# Shaping a minibinder against MsrB

The site on peptide methionine sulfoxide reductase MsrB poses a problem of mixed chemistry. Exposed aromatic and sulfur-containing side chains lie among charged groups and loop backbone, so a binder has to cover greasy patches without stranding the polar atoms beside them.

Target sequence: MESENDRTADDLPESDAEWRERLSDEEYRILREAGTEAPFSGEYVDHKADGSYACTACGAELFDSETKFESGCGWPSFYDVDDDKVETRVDTSHGMRRTEVVCAECGGHLGHVFEDGPEPTGKRYCINSVALEFEDEDGE

Starting minibinder, 65 residues: SRALYERAKKLYLAKGYSEEFAADLWMYYIALARNEGILKYFEGEIPESEREEFLKFIKEELAKR

Modelled complex:
């Protein structure tokens, strides 16, 4: 299982300045400033290959392609994730009450989870493509 | 769909919201229209009449499908 993402959780940045050096401007805006990429713009919106999705910031494995589904909302969507891979937080920014999803290893903002998802969970993890790095089943 | 998002975005821009914020409005209201149980009671900065309008727009468009 080879990853093309050289980043690891073992030497995570300790400051905003270090994060800005490690991440591109858009990655920083999404992962560290909790931004939202424009709908339908992301690399993985229509992506269907078998494999896994890792955190762009730290390389931790996050989502399995088996849980990915077409939501029509414009972001990569997953109906499940292992409990230890993400954390959730109440988000009242912008006058909206949402549930934020962050990477459990580095705390990077991934997106939000909603209860409008399909069986078996009823959940939709709505995730920014910029926060994800795909690793196909063959490790590429 | 993209077409639905583009129409919803036009509505949000007409109310004076930025293009940047329109993504968050779309994310929220498409989810809410598909499951009103998501509705939480934080009323925030968006006026009640606009919230009703945004939700109604999406629900009506989804019902056409």
């Amino acid at each position: 299982m080879e990853s093309e993402n050289d980043r690891t959780a073992d030497d995570l940045p300790e400051s905003d300045a270090e994060w800005r050096e490690r991440l591109s401007d858009e990655e920083y805006r999404i992962l560290r400033e909790a931004g939202t990429e424009a709908p339908f713009s992301g690399e993985y919106v229509d992506h269907k290959a078998d494999g896994s999705y890792a955190c762009t910031a730290c390389g931790a494995e996050l989502f399995d392609s088996e849980t990915k589904f077409e939501s029509g909302c414009g972001w990569p969507s997953f109906y499940d994730v292992d409990d230890d891979k993400v954390e959730t937080r109440v988000d009242t920014s912008h006058g909206m009450r949402r549930t934020e999803v962050v990477c459990a290893e580095c705390g990077g903002h991934l997106g939000h989870v909603f209860e409008d998802g399909p069986e078996p969970t009823g959940k939709r993890y709505c995730i920014n493509s910029v926060a994800l790095e795909f690793e196909d089943e063959d490790g590429e | 769909s993209r077409a639905l998002y583009e129409r919803a975005k036009k509505l949000y821009l007409a109310k004076g919201y930025s293009e940047e914020f329109a993504a968050d409005l779309w994310m929220y209201y498409i989810a809410l229209a598909r499951n009103e149980g998501i509705l939480k009671y934080f009323e925030g900065e968006i006026p009640e009449s606009e919230r009703e309008e945004f939700l109604k727009f999406i629900k009506e468009e989804l019902a056409k499908r």

All structures and outcomes here were computed, and none was measured. Each variant was made from the best design so far, the incumbent, and compared with it. Changes were carried forward only when a variant became the incumbent.

## The second helix and the loop beyond it

The first variant was Y28M+R34K. Binder Y28 lay against target M96 and R98, while binder R34 formed a salt bridge with target D116 and a hydrogen bond to the backbone of S71. Checked in silico, the pair looked like a major downgrade. The binder could not be placed reliably, perhaps for want of the broad ring, the branched guanidinium group, or both.

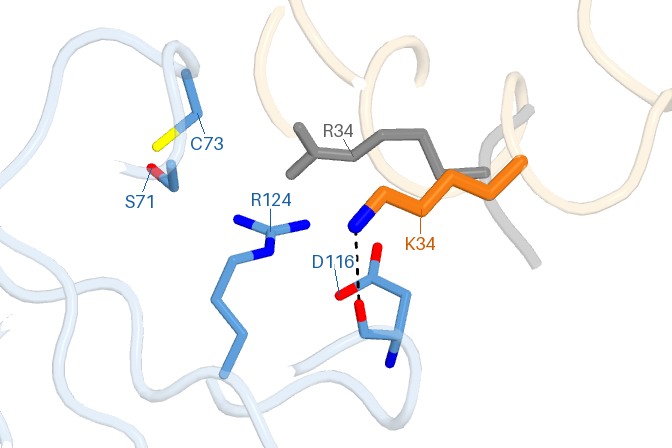
R34K, with the old side chain in gray, the new one in orange, and target S71, C73, D116 and R124 in blue. Here and below, any dashes link polar atoms that lie close in one sampled model; a bond that most other predictions lack is treated as absent in the text.

D24W replaced an aspartate that hydrogen-bonded to target T36 and paired with target R98. With this change, the binder's predicted hold loosened drastically. No dependable pose emerged, probably because a bulky, neutral indole could not serve a compact polar site.

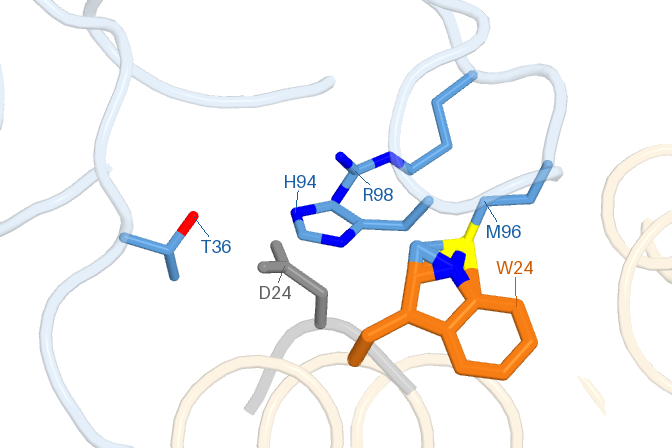
D24W beside target T36, H94, M96 and R98.

F42V shrank a loop residue that rested on target G95 and M96. Introduced into the incumbent, it produced a predicted gain in binding and was carried forward. The valine touched target T92 and G95. A smaller side chain may have let the loop settle more easily.

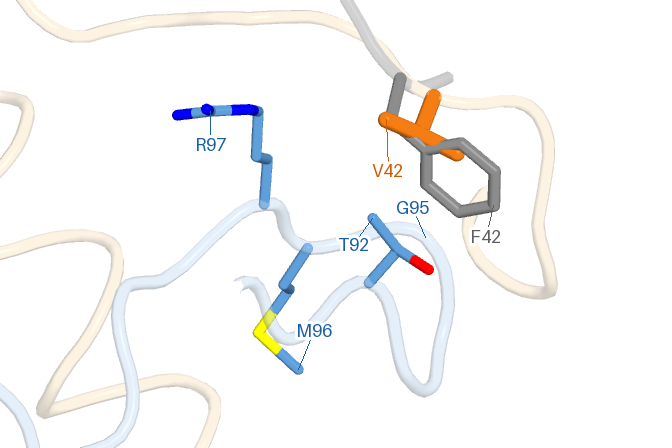
F42V beside target T92, G95, M96 and R97.

## Around target P39 and H94

Y5L+A23Q changed two binder residues that touched target P39, with the tyrosine also covering target F40. The computed result was much weaker binding. No convincing complex formed. Either the loss of the ring or a polar amide beside the proline could have been responsible.

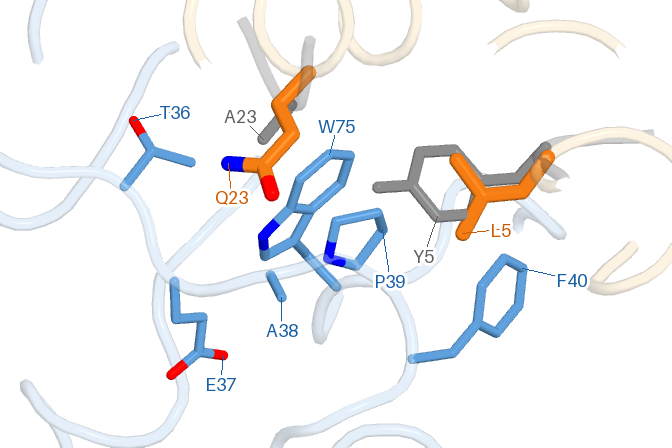
Y5L and A23Q near target T36 through F40 and W75.

In F21E+Y28L+E45P, the old phenylalanine touched target H94 and M96, the tyrosine met target M96 and R98, and the glutamate hydrogen-bonded to target H94. The prediction was a worse binder. Binder E21 only grazed target H94, L28 kept the tyrosine's partners, and P45 met target G95. Thinner coverage of target M96 and R98 may have mattered, but no change was isolated.

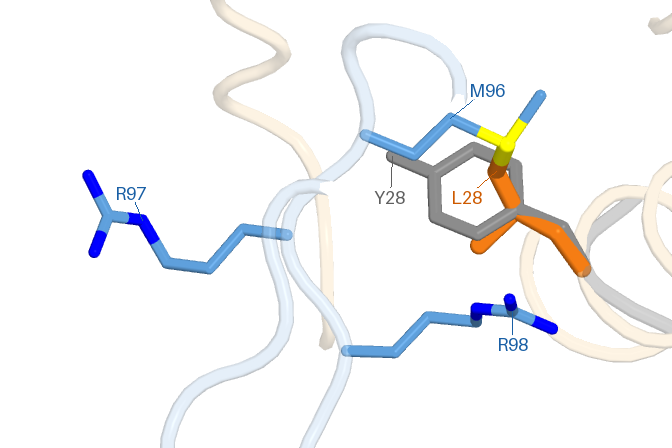
Y28L beside target M96, R97 and R98.

## The center of the site

W26I+E45Q altered the same glutamate along with binder W26, which lay against target P39 and W75 and hydrogen-bonded to the backbone of target C73. The variant was flagged for a possible large loss of affinity. Its placement was uncertain. Isoleucine has neither the flat face nor the hydrogen-bond donor of an indole, a plausible cause, though E45Q may have contributed.

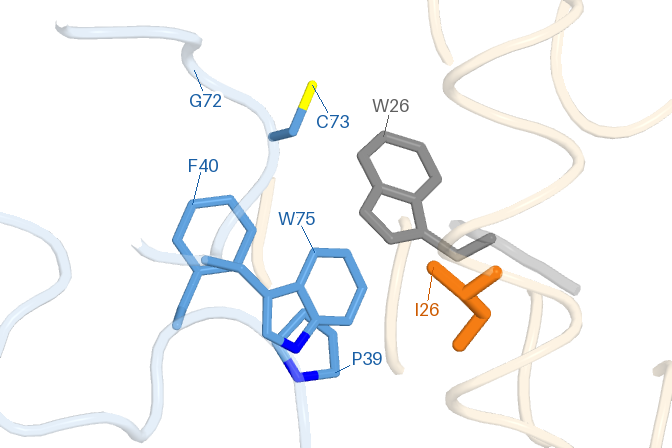
W26I among target P39, F40, C73 and W75.

D24E+R34L changed the binder's salt-bridge partners for target R98 and D116, respectively. In silico, this looked like a severe downgrade. No trustworthy pose remained. Glutamate kept the charge but may have carried it too far, while leucine could replace none of the arginine's polar bonds.

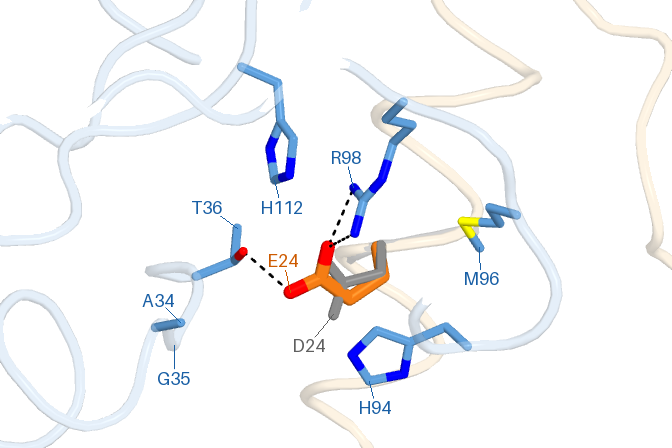
D24E near target T36, H94, R98 and H112.

W26Y+M27A changed the tryptophan on target P39 and W75 together with binder M27, which nestled among target W75, H112, F114 and C126. The modelled grip on the target loosened. Tyrosine retained the ring contacts but lost the bond to target C73, and alanine reached only W75. Both the missing bond and the emptied hollow were likely costs.

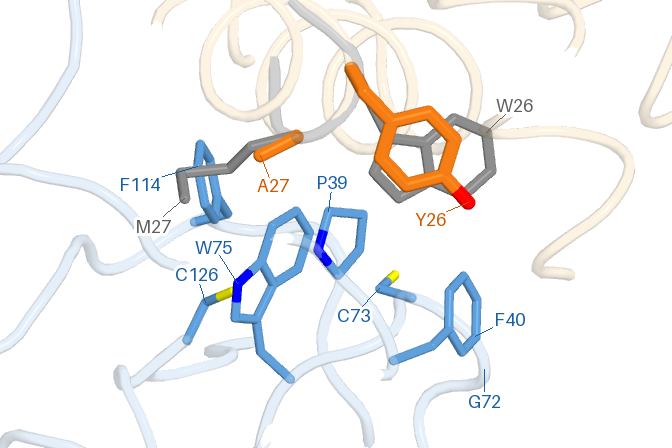
W26Y and M27A near target P39, C73, W75, F114 and C126.

A23D+A31D replaced alanines that touched target P39 and F114, respectively. In the incumbent, the pair produced a large predicted loss of binding. The binder found no reliable position, possibly because carboxylates are costly to strip of water against nonpolar surfaces.

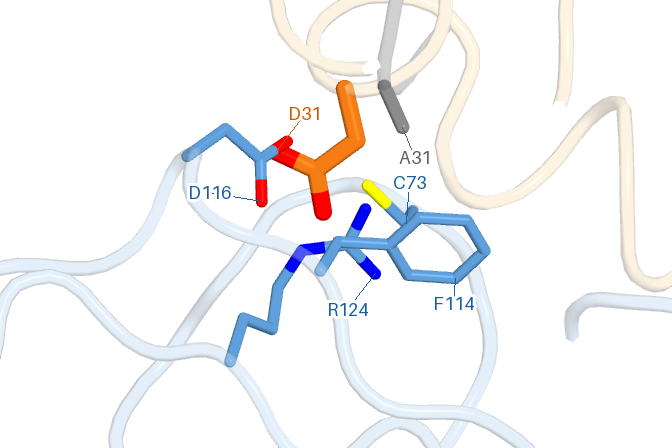
A31D, laid onto the earlier design's pose, near target C73, F114, D116 and R124.

## From target H94 across to W75

F21M+E45P exchanged the ring on target H94 and M96 and the glutamate bonded to H94. The computation gave tighter binding, and this variant became the incumbent. Methionine kept both of the ring's partners, and proline touched H94 without a hydrogen bond. A more adaptable side chain or a stiffer loop may have helped, but the contacts did not explain the gain.

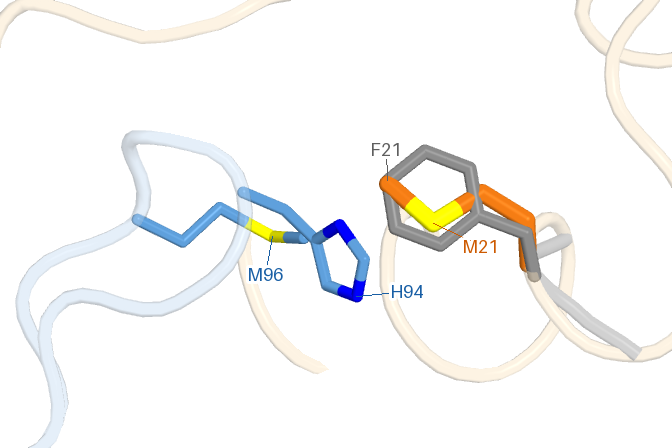
F21M beside target H94 and M96.

W26Y+Y28E changed the indole bonded to target C73 and the ring lying over target M96 and R98. This was predicted to be a poorer binder. Binder Y26 touched target P39, F40 and W75 but again lacked the backbone bond, while binder E28 gained a salt bridge to target R98. The new charge pair apparently could not repay what the original aromatics had supplied.

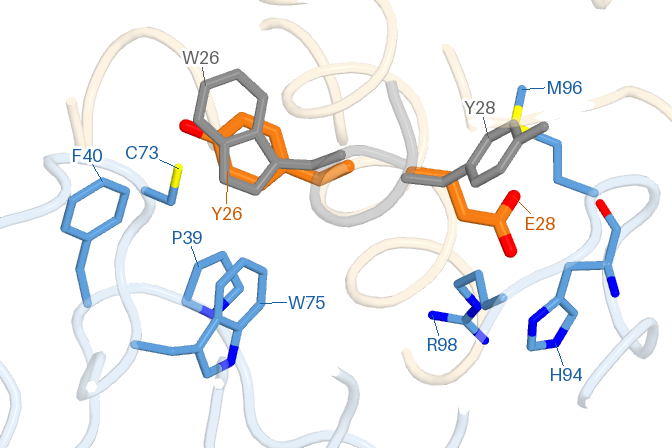
W26Y and Y28E near target P39, C73, W75, M96 and R98.

A23L enlarged the alanine next to target P39. It registered as possibly neutral for affinity, and the incumbent stayed. Leucine reached target A38 as well, but binder D24 lost its hydrogen bond to target T36 and binder M27 lost touch with target C126. The position evidently had room, with gains and losses seeming to cancel.

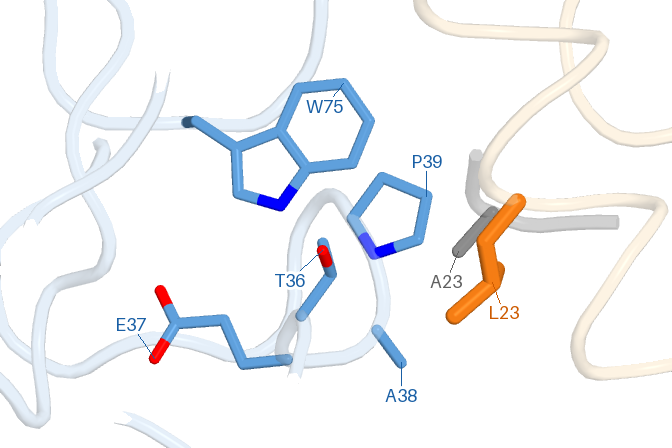
A23L beside target T36, A38, P39 and W75.

M27G+R34T removed the side chain lodged among target W75, H112, F114 and C126 and shortened the one linking target S71 and D116. The in silico check indicated a downgrade. Glycine scarcely reached W75 and F114, and threonine offered D116 a hydrogen bond in place of a salt bridge. An unfilled hollow and lost charge pairing probably both hurt.

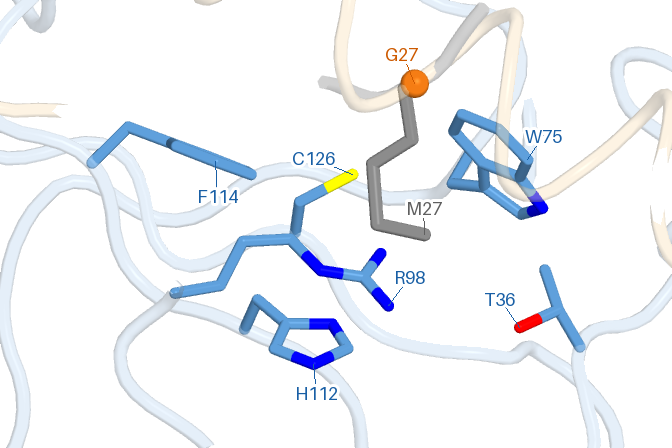
M27G among target W75, H112, F114 and C126.

## The rim and the binder's own framework

L11I+M21E combined a first-helix position that had no lasting target contact with the methionine on target H94 and M96. The predicted hold tightened, and both changes were kept. Binder I11 still made no steady contact, E21 touched target H94, and neighboring binder E20 gained a hydrogen bond to the backbone of target T36. A small resettling may explain the gain. Glutamate at 21 had also appeared in a losing variant, a reminder that a combined result does not judge each part.

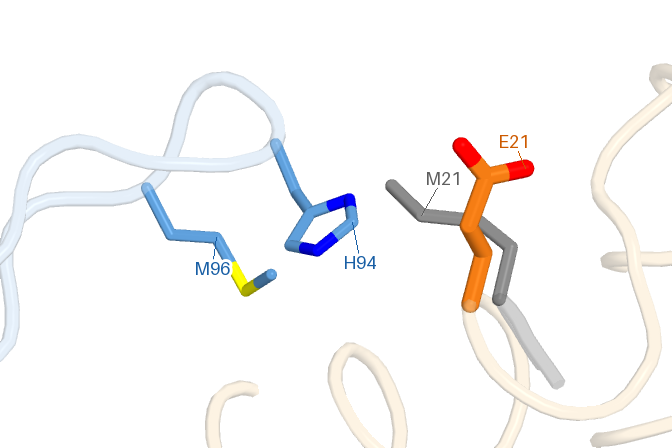
M21E beside target H94 and M96.

In R2N+Y29N+A31G, the old arginine touched target F40, the tyrosine had no steady target partner, and the alanine now met target F114 and D116. Together the changes produced a computed gain in binding and gave a new incumbent. Binder N2 stayed on F40, N29 remained unengaged, and G31 only brushed target D116 and R124. Removing a methyl group might have eased the helix's approach, but the contacts offered no clear explanation.

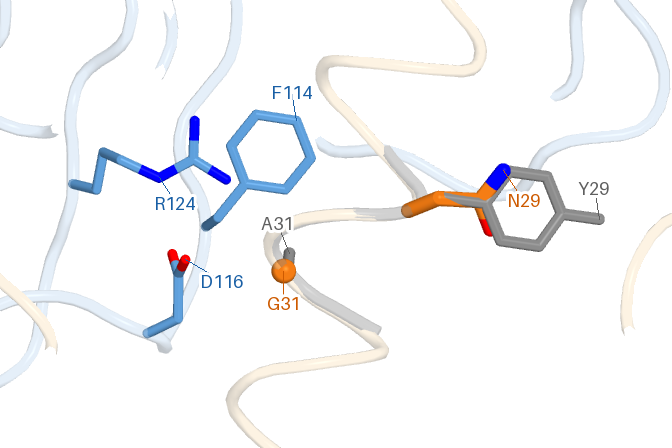
A31G and Y29N with target F114, D116 and R124.

## Around target R98 and D116

E21F+Y28L+R34N changed a glutamate that by now only skimmed target H94, the tyrosine on target M96 and R98, and the arginine bonded to target S71 and D116. Computed binding was far weaker. No pose was credible. Phenylalanine at 21 had been compatible with the starting complex, so suspicion fell mainly on the other two changes.

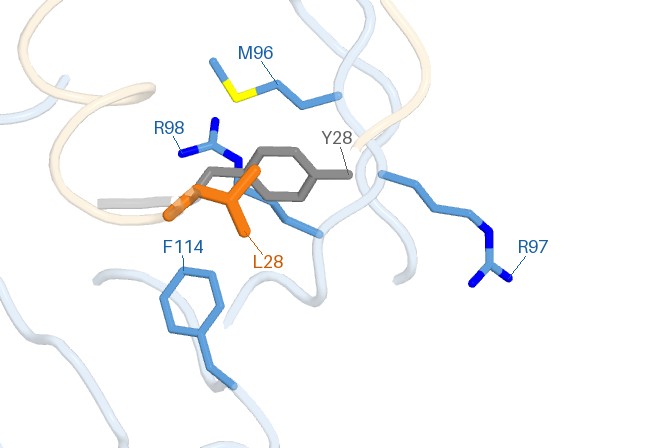
Y28L near target M96, R97, R98 and F114.

N2R+D24Q restored the arginine beside target F40 and neutralized the aspartate held by target T36 and R98. The prediction was a much worse binder. Binder R2 bonded to the backbone of F40, and Q24 hydrogen-bonded to T36 and R98, but the salt bridge was gone. Because earlier incumbents had carried R2, losing the short carboxylate was the likelier cause.

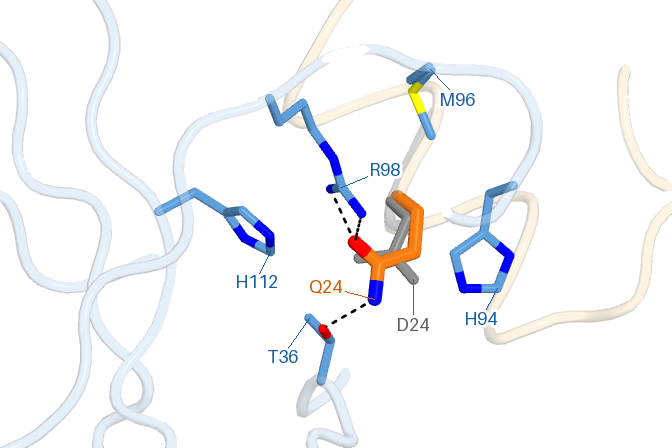
D24Q near target T36, H94, M96, R98 and H112.

R34L+E43D changed the arginine tied to target S71 and D116 and a loop glutamate resting against target F69 and P118. The pair drew a flag for a possible steep drop in affinity. Neither new residue kept a steady target contact, and the binder shifted, drawing its M27 away from target H112. This suggested that one or both old side chains had helped hold the binder in register.

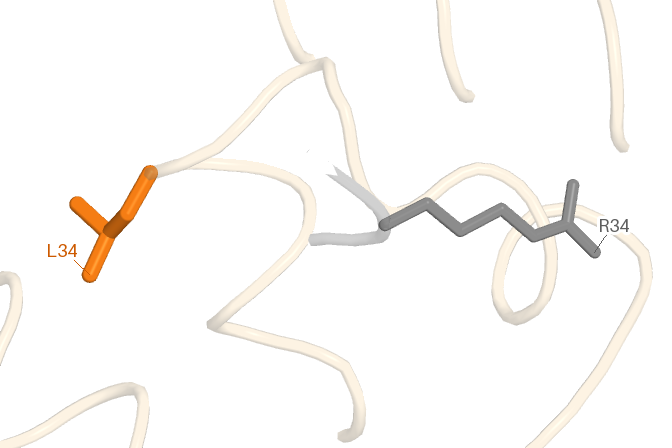
R34L, with the old binder laid onto the new pose and no target residue near enough to be drawn.

## The interface as a whole

The best design carried R2N+L11I+F21E+Y29N+A31G+F42V+E45P. It was predicted to bind far better than the start, with a confidently modelled interface.

Final sequence: SNALYERAKKIYLAKGYSEEEAADLWMYNIGLARNEGILKYVEGPIPESEREEFLKFIKEELAKR

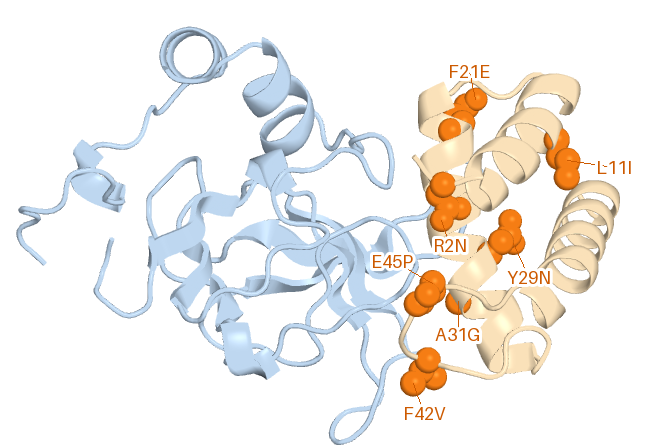
The final complex, with the target in pale blue, the binder in pale orange, and side chains that differ from the start as orange spheres.

The predictions favored keeping the core of the binder's second helix. That meant a short acid at 24 for target T36 and R98, tryptophan at 26 for target P39, W75 and the C73 backbone, and methionine at 27 for the hollow lined by target W75, H112, F114 and C126. They also favored tyrosine at 28 over target M96 and R98, and arginine at 34 for target S71 and D116. Of these positions only 24 was changed alone, so the case for the others rested on combined variants and contacts. Binder Y5 on target P39 and F40, and binder E20 paired with target R29, flanked this core.

The predicted gains came around the edges. Valine at 42 was the only change shown to help by itself, and its loop ended up against target D116 through P118, so its precise partners were less certain. Binder position 21 accepted varied chemistry, 23 tolerated leucine, and 31 stayed small in every incumbent. The predictions disfavored variants that enlarged or neutralized binder D24, trimmed the central aromatics or methionine, replaced binder R34, or put polar side chains at 23 and 31 against the target's nonpolar patches.